# A nanobody against the molybdopterin synthase sulfur carrier subunit

This site on the molybdopterin synthase sulfur carrier subunit from Actinomycetes posed a mixed chemical problem. Nonpolar side chains on its strands lay beside a proline-rich tail, exposed backbone and charges of both signs. A binder had to cover the greasy surface while finding partners for the polar groups around it.

Target sequence: MKTVQTTETAVVTLTVRYFAAAKAAAGTAEEQLEVPAGATIDEALAAARSRHDTEFARVLERCSFLLDEVAVRDKSQVVHEGATLDVLPPFAGG

Starting nanobody: QVQLVESGGGLVQAGGSLRLSCAASGITFDGLALAWYRQDPGKQRALVARIFDNGETDYDDSVKGRFTISRDNAKNTVHLQMNSLKPEDTAVYYCNAFDPRRPYQYWGQGTQVTVSS

Predicted complex (target, then binder):
């Protein structure tokens, strides 16, 4: 039985989908992100911020998230291989 | 107690149209992101269309140009106009409402759409 995927700096790949103001700030509707196996949602978001500008970081601070269509209430949750993380701004207008 | 109730599903021939409706009770749609998802047997629910309170929309590539999501906050409803239907659009369709401030989401019970050739 073999290889434990976390033993060799394994990475997982997730798809991040951006909506509304987050899509505008990201400049794309989605992107693939590689993070170390065992990374949390917070760590995945930090990786996303490092690929974008300060306006994206500001928008991201106000967003909520779905992980595989389930609302994220605890960003210390670990992301799994092939996960989809949806980035949703806190309002749809006003 | 929150309920989302879908209606408008059914059997339709390819090329036809259906209009799905979802009405909410126990919650108002103001400020929420609304969506329609589909589910094929043995698969996870997949996003079909989403509409934000400001009217901005996002669609799965397979339905762009054929489906239109709309909302009416005064009536507490969200709709999916499905035109130029294809057999591959056959699925159970679910209404979804997401409150990004809590965060929390609500699901309907689903409505079957069947497109015959």
């Amino acid at each position: 039985m073999k290889t434990v995927q976390t033993t060799e700096t394994a990475v997982v790949t997730l798809t991040v989908r951006y909506f509304a103001a987050a899509k505008a700030a990201a400049g794309t509707a989605e992107e693939q992100l590689e993070v170390p196996a065992g990374a949390t949602i917070d760590e995945a978001l930090a990786a996303a911020r490092s690929r974008h500008d300060t306006e994206f970081a500001r928008v991201l601070e106000r967003c909520s998230f779905l992980l595989d269509e389930v609302a994220v209430r605890d960003k210390s949750q670990v992301v799994h291989e092939g996960a989809t993380l949806d980035v949703l701004p806190p309002f749809a207008g006003g | 107690q929150v309920q989302l109730v879908e209606s408008g599903g059914g059997l339709v021939q390819a090329g036809g149209s259906l209009r799905l409706s979802c009405a909410a009770s126990g919650i108002t749609f103001d400020g929420l992101a609304l969506a329609w998802y589909r589910q094929d047997p043995g698969k996870q629910r997949a996003l079909v269309a989403r509409i934000f309170d400001n009217g901005e929309t996002d669609y799965d590539d397979s339905v762009k140009g054929r489906f239109t999501i709309s909302r009416d906050n005064a009536k507490n409803t969200v709709h999916l106009q499905m035109n130029s239907l294809k057999p591959e659009d056959t699925a159970v369709y679910y209404c979804n409402a997401f409150d990004p401030r809590r965060p929390y989401q609500y699901w309907g019970q689903g409505t079957q759409v069947t497109v015959s050739s």

Numbering ran sequentially along each chain and followed no antibody scheme. Nothing was measured in the lab: structures were computed, and each effect was called from a model's assessment of the interface. Every trial changed the best design so far, called the parent sequence, and was compared with it. All changes were in the binder.

## The nonpolar centre and its margins

In trial 1, the predicted outcome of F52L was a large loss of binding. The binder's F52, in CDR2, had rested against the target's F19, A20 and L88, whereas the leucine variant could not be placed reliably. A shorter, branched side chain may have been unable to span that patch.

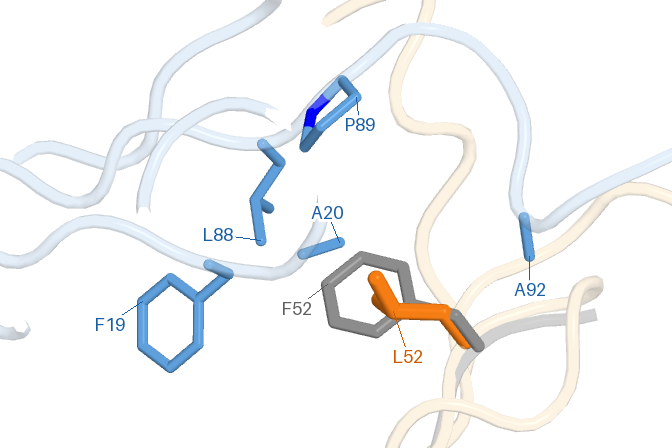
F52L laid onto the parent's pose near target F19, A20 and L88, with the old side chain gray, the new one orange and target residues blue. In every panel, a dashed line is a polar contact in that particular model; some don't hold up in repeat predictions, and the text doesn't count them.

With D53L/P103L in place in trial 2, the binder was predicted to fall far short of the parent sequence. D53 in CDR2 had touched the target's A92, and the backbone of P103 in CDR3 had hydrogen-bonded to the target's R73. The variant had no dependable binding mode, and the two effects could not be separated.

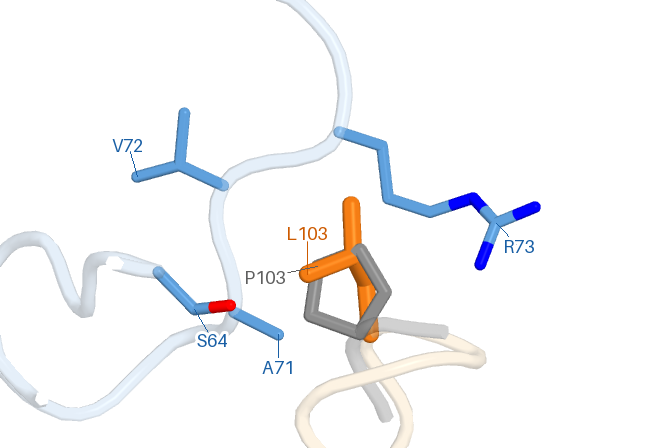
P103L beside target S64, A71, V72 and R73.

In trial 3, F52M/D53L produced much looser modelled binding than the parent sequence. It replaced the ring on the target's F19 patch with a flexible thioether and removed the charge beside the target's A92. The model settled on no convincing complex, so neither new side chain could be assigned contacts.

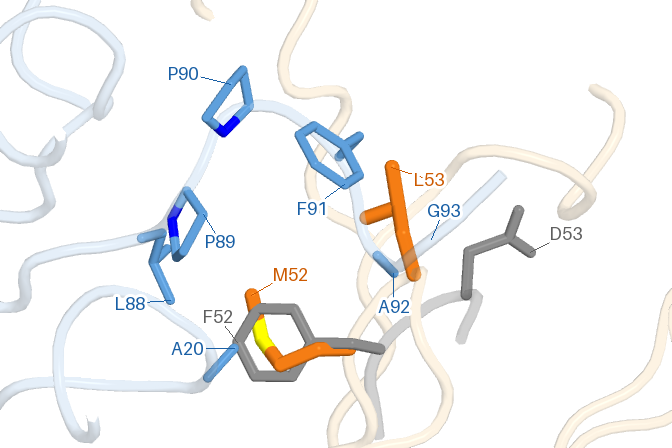
F52M/D53L laid onto the parent's pose near target A20, L88, F91 and A92.

Trial 4, D53L/F98Y, gave a far worse binder by prediction. F98 in CDR3 had lain against the target's S64, L66, A71 and L88, and the variant's placement was uncertain. A hydroxyl might be costly in such mostly nonpolar surroundings, but D53L had been present in two earlier setbacks and could equally have been responsible. The starting sequence remained the parent.

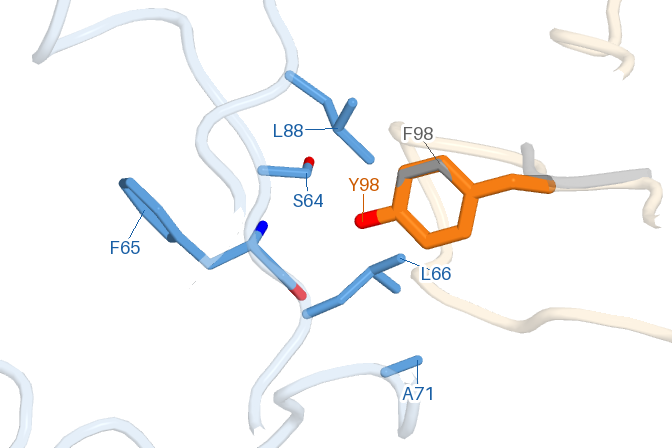
F98Y among target S64, L66, A71 and L88.

## CDR2 and the rim from K23 to R73

In trial 5, the computed outcome of F52M/E56D was a large gain in binding. M52 covered the same target residues as the phenylalanine: F19, A20 and L88. E56 had only leaned on A20, but D56 hydrogen-bonded to its backbone and formed a salt bridge with the target's K23. The binder's framework L47 also reached the target's R17, and D53 met F91.

The shorter acid seemed to hold its carboxylate where both backbone and lysine could use it. Neither change was tried alone, however, and trial 3 had shown that methionine did not guarantee a gain. Both were carried forward.

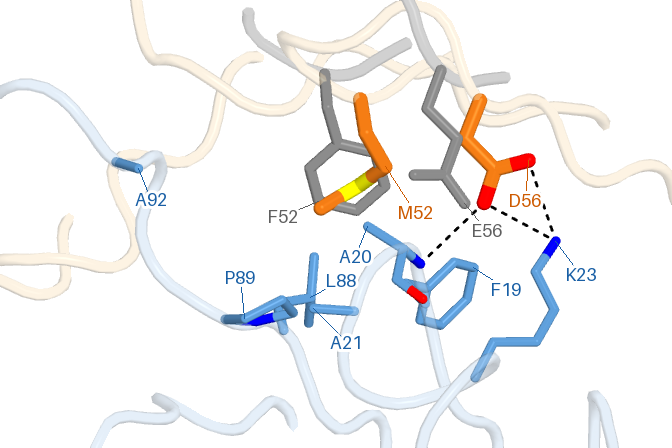
F52M/E56D beside target F19, A20, K23 and L88.

With N54D in trial 6, the binder was predicted to outperform the parent sequence. This CDR2 residue only grazed the target's A20 as either amide or acid, so the contacts offered no explanation. An effect on loop shape or overall charge was possible. D54 was kept.

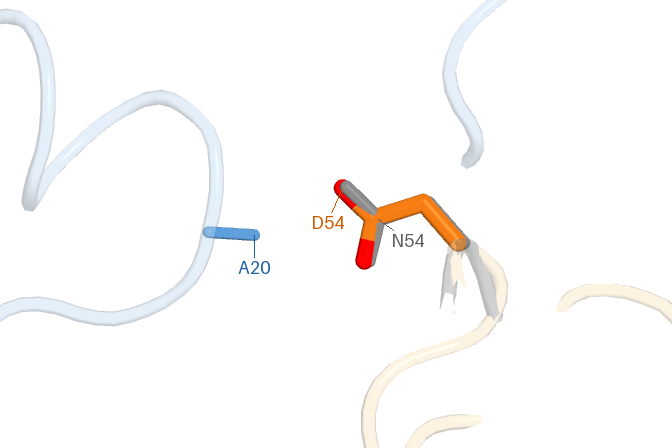
N54D near target A20.

In trial 7, D53L/P103L produced tighter predicted binding than the parent sequence. D53 had by then been resting on the target's F91, and L53 covered both F91 and A92, a natural setting for a hydrocarbon side chain. L103 gave up proline's contact with the target's S64, kept the backbone hydrogen bond to R73 and also lay against that arginine. The backbone of the binder's T57 gained a bond to the target's K23, while Q105 lost its bond to the backbone of A71.

This same pair had fared very badly in trial 2. Its value therefore depended on the intervening CDR2 changes, perhaps because they had anchored the binder. Both leucines joined the parent sequence.

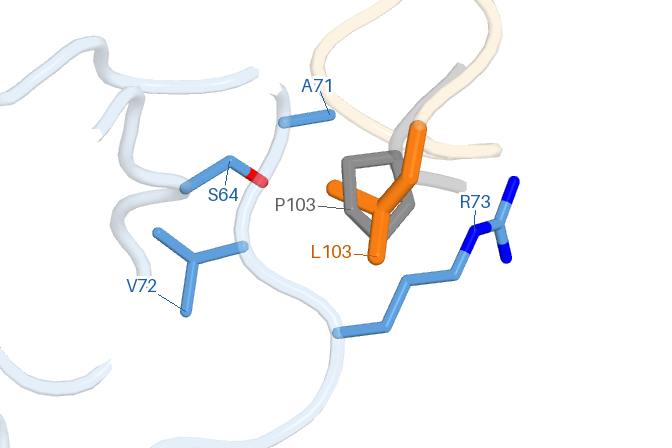
P103L alongside target S64, A71, V72 and R73.

## The loops along the target's tail

Trial 8, R102I, gave a worse binder in the model. R102 in CDR3 had scarcely met the target's R73, whereas I102 made a backbone hydrogen bond to it, and the binder's Q105 picked up L66. However, the neighbouring R101 lost its packing against the target's P90. The loop may have traded its hold on the tail for less useful contacts.

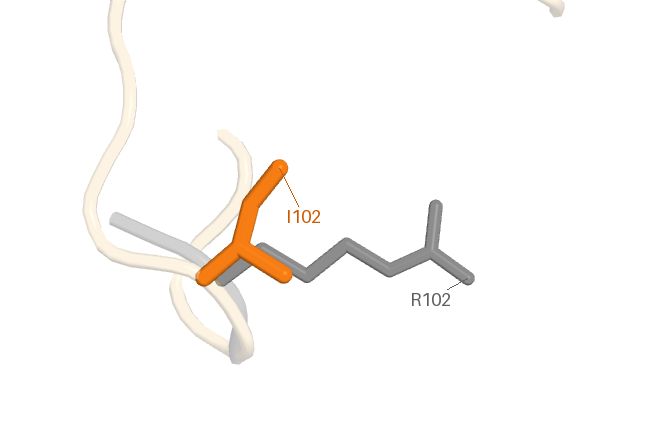
R102I, with no target residue close enough to be drawn.

In trial 9, the predicted outcome of D54V was a loss of binding. In the current parent sequence D54 touched the target's A92, but valine made no lasting contact, and a new one between the binder's M52 and the target's F91 did not compensate. Aspartate had now beaten both asparagine and valine, suggesting that its charge or its effect on the turn mattered.

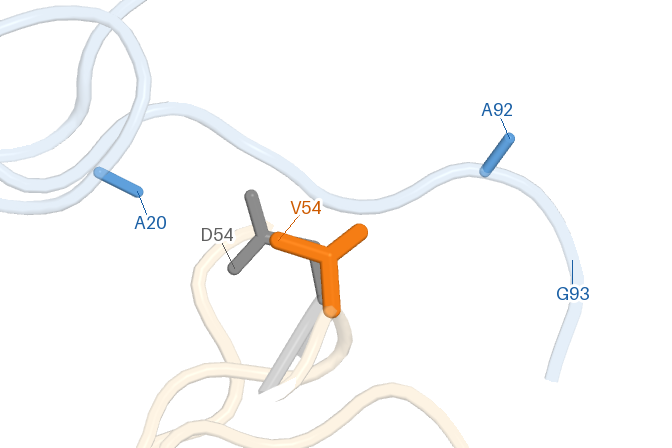
D54V near target A20, A92 and G93.

With P100Q in trial 10, the binder was expected to underperform the parent sequence. P100 in CDR3 had nestled against the target's P89 and P90, with its backbone hydrogen-bonded to S64. Glutamine bonded to S64 and to the backbone of L88 and P89, but no longer packed against the prolines. The binder's R101 also lost its packing on P90, while Q105 gained L66. The new hydrogen bonds apparently could not replace a rigid, ring-against-ring fit.

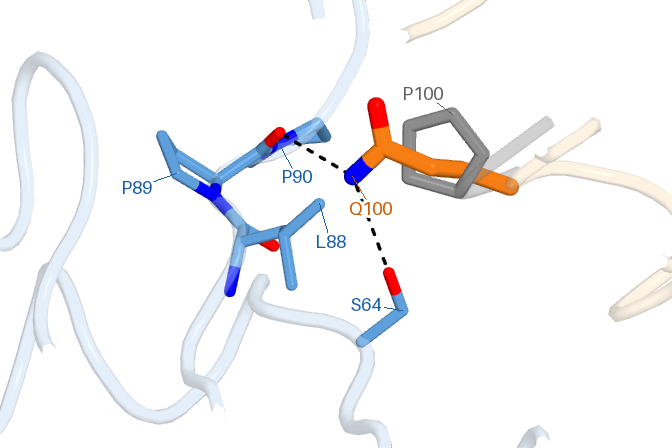
P100Q among target S64, L88, P89 and P90.

In trial 11, P100W/L103F produced far looser computed binding than the parent sequence. W100 covered the target's L88, P89 and P90 and bonded to the L88 backbone, but the bond to S64 disappeared. F103 lay on the target's R73 without leucine's backbone hydrogen bond. The binder's F98 lost A71 and R101 lost its packing on P90, as though the larger rings had pushed CDR3 out of register.

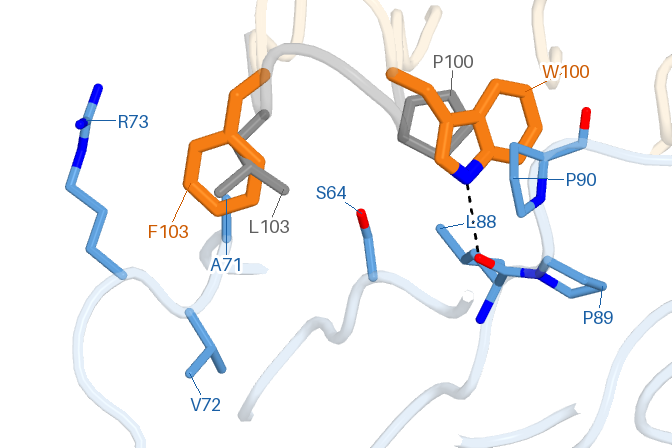
P100W/L103F against target S64, R73, L88, P89 and P90.

Trial 12, M52W/P100H, gave a much worse predicted binder, and the pose shifted. Of the target residues under methionine, W52 retained L88 but lost F19 and A20. H100 touched L88 and bonded to the P89 backbone in place of proline's contacts. The binder's L47 left R17, R50 left F19, and D56 lost its bond to the A20 backbone. Added bulk may have levered CDR2 away, though neither change was isolated.

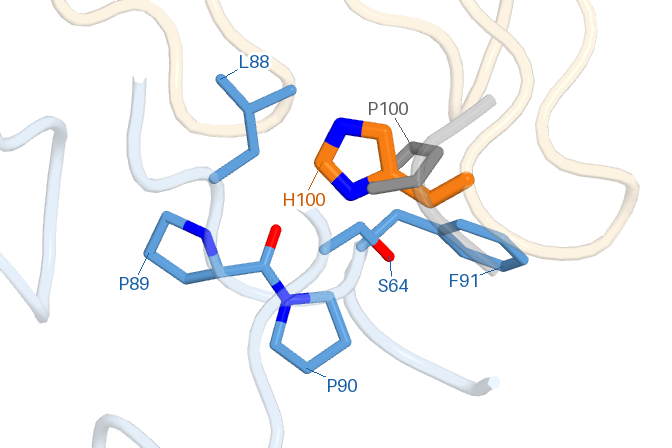
P100H near target S64, L88, P89 and P90.

## The charged residues and the flanks

In trial 13, the modelled outcome of R50F/P100K was a large loss of binding. R50 in CDR2 had lain on the target's F19 and L88 while forming a salt bridge with D86. Phenylalanine could not supply that charge, and lysine put a flexible cation where P100 had met the target's prolines. Either could have hurt, and no trustworthy pose emerged to distinguish them.

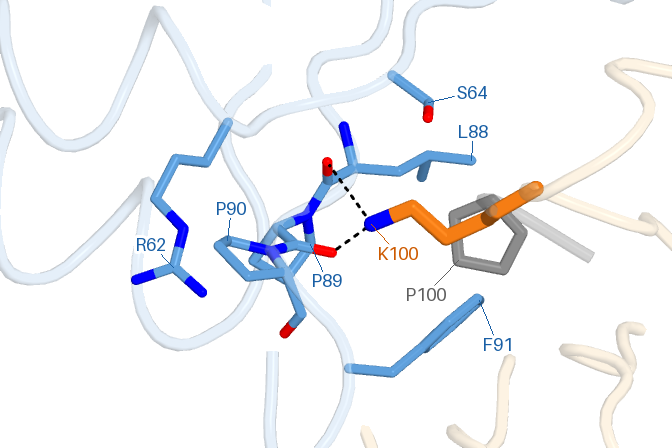
P100K near target R62, S64, P89 and P90.

With D56L/L103F in trial 14, the binder was predicted to trail the parent sequence by a wide margin. A leucine side chain could reproduce neither D56's bond to the target's A20 backbone nor its salt bridge with K23. The other change again put a ring beside the target's R73. The complex was too uncertain for new contacts to be read or blame divided.

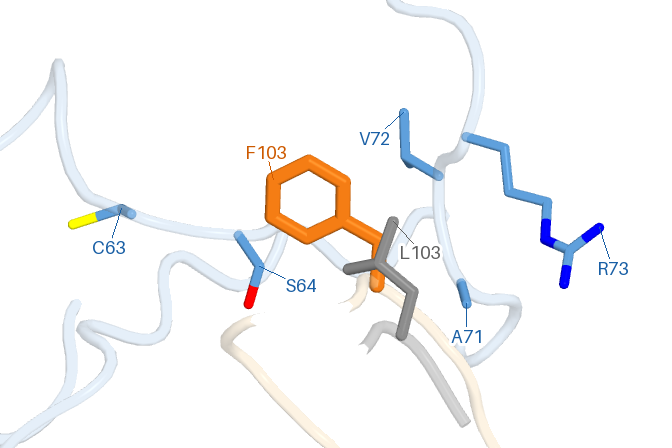
L103F beside target S64, A71, V72 and R73.

In trial 15, T57Y/R101K produced much looser predicted binding than the parent sequence. Y57 in CDR2 preserved the backbone bond to the target's K23. K101 still touched the target's P90 but lost arginine's hydrogen bond to its backbone. The guanidinium group may have had a reach that lysine lacked, although this small difference did not clearly account for so large a drop.

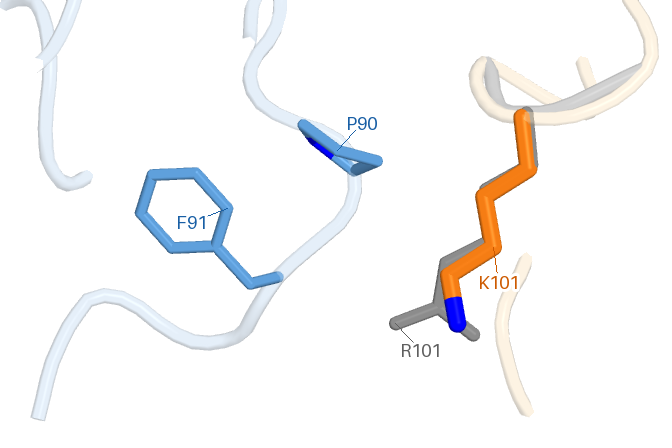
R101K beside target P90 and F91.

Trial 16, A33V/L103H, gave a far worse binder in the calculation. A33 in CDR1 had just brushed the target's L88, and valine made no persistent contact. H103 kept the backbone bond to the target's R73 and added a bond to S64, but stopped packing on the arginine. The binder's M52 gained P89 and Y104 gained R73, while T57 lost K23 and R101 lost its packing on P90. The binder's R50 also came close to the target's R17, a like-charge pairing that may have added to the cost.

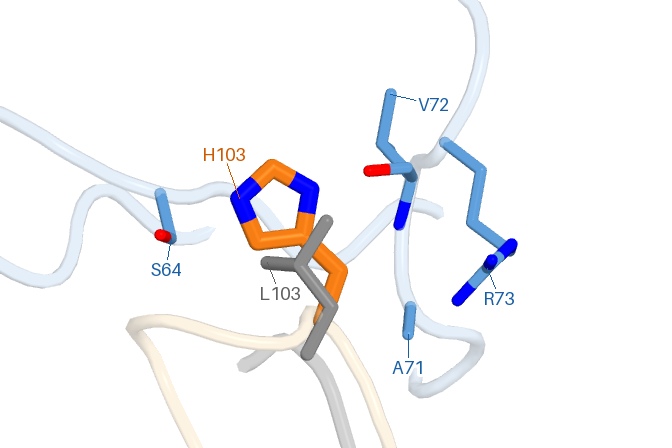
L103H among target S64, A71, V72 and R73.

In trial 17, the predicted outcome of L103W was a large loss of binding. Tryptophan lay against the target's R73 and hydrogen-bonded to S64, but the backbone bond to R73 was gone. The binder's Q105 regained the A71 backbone, while T57 lost K23 on the opposite flank. This single change suggested that a bulky ring at 103 disturbed the seating of the whole binder.

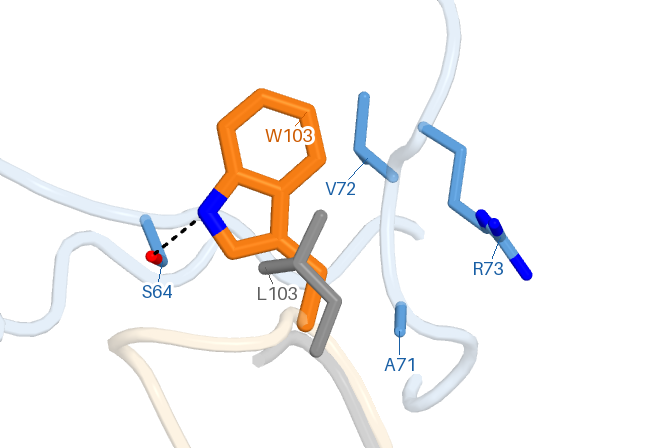
L103W against target S64, A71, V72 and R73.

With M52I/L53I in trial 18, the binder was expected to fall well below the parent sequence. M52 had covered the target's F19, A20 and L88, and L53 had covered F91 and A92. The variant yielded no reliable complex. Isoleucine is also hydrophobic, but it branches next to the backbone, which may have distorted CDR2 at one or both positions.

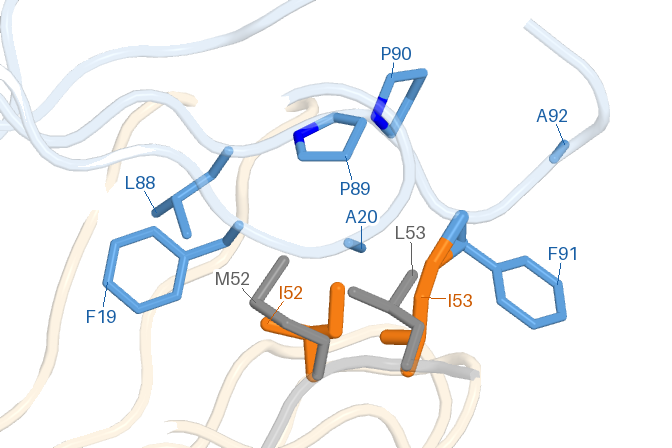
M52I/L53I near target F19, A20, L88, F91 and A92.

## The interface as a whole

The best design came from trial 7 and carried F52M/D53L/N54D/E56D/P103L. It was predicted to bind far better than the starting nanobody, with a confidently modelled interface.

Final sequence: QVQLVESGGGLVQAGGSLRLSCAASGITFDGLALAWYRQDPGKQRALVARIMLDGDTDYDDSVKGRFTISRDNAKNTVHLQMNSLKPEDTAVYYCNAFDPRRLYQYWGQGTQVTVSS

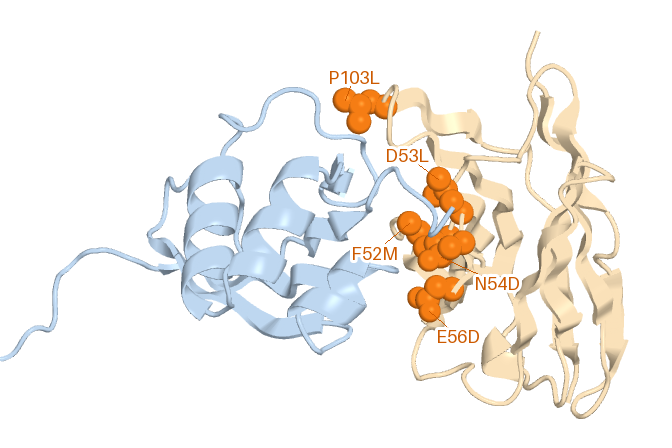
The whole final complex, with the target pale blue, the binder pale orange and side chains that differ from the start as orange spheres.

The predictions favored a closely fitted nonpolar centre. The binder's M52 covered the target's F19, A20 and L88, F98 covered L66, A71 and L88, and framework L47 met R17 and F19. Along the target's tail, they favored rigid P100 against P89 and P90, with R101 bonding to the P90 backbone. Leucines at 53 and 103, against F91 and R73 respectively, helped as a pair only after CDR2 had been changed.

Around that centre, they favored complementary polar groups: the binder's D56 and D58 facing the target's K23, R50 facing D86, and Y37 and Q105 bonding to E69. Aspartate was also preferred at 54, for reasons that remained unclear.

The predictions disfavored branched or very large residues at 52, aromatic rings at 103, replacement of P100, and removal of the charges at 50 and 56, though much of that evidence came from paired changes. Extra hydrogen bonds or hydrophobic bulk were not enough when they displaced existing contacts, especially those with the target's P90 and K23.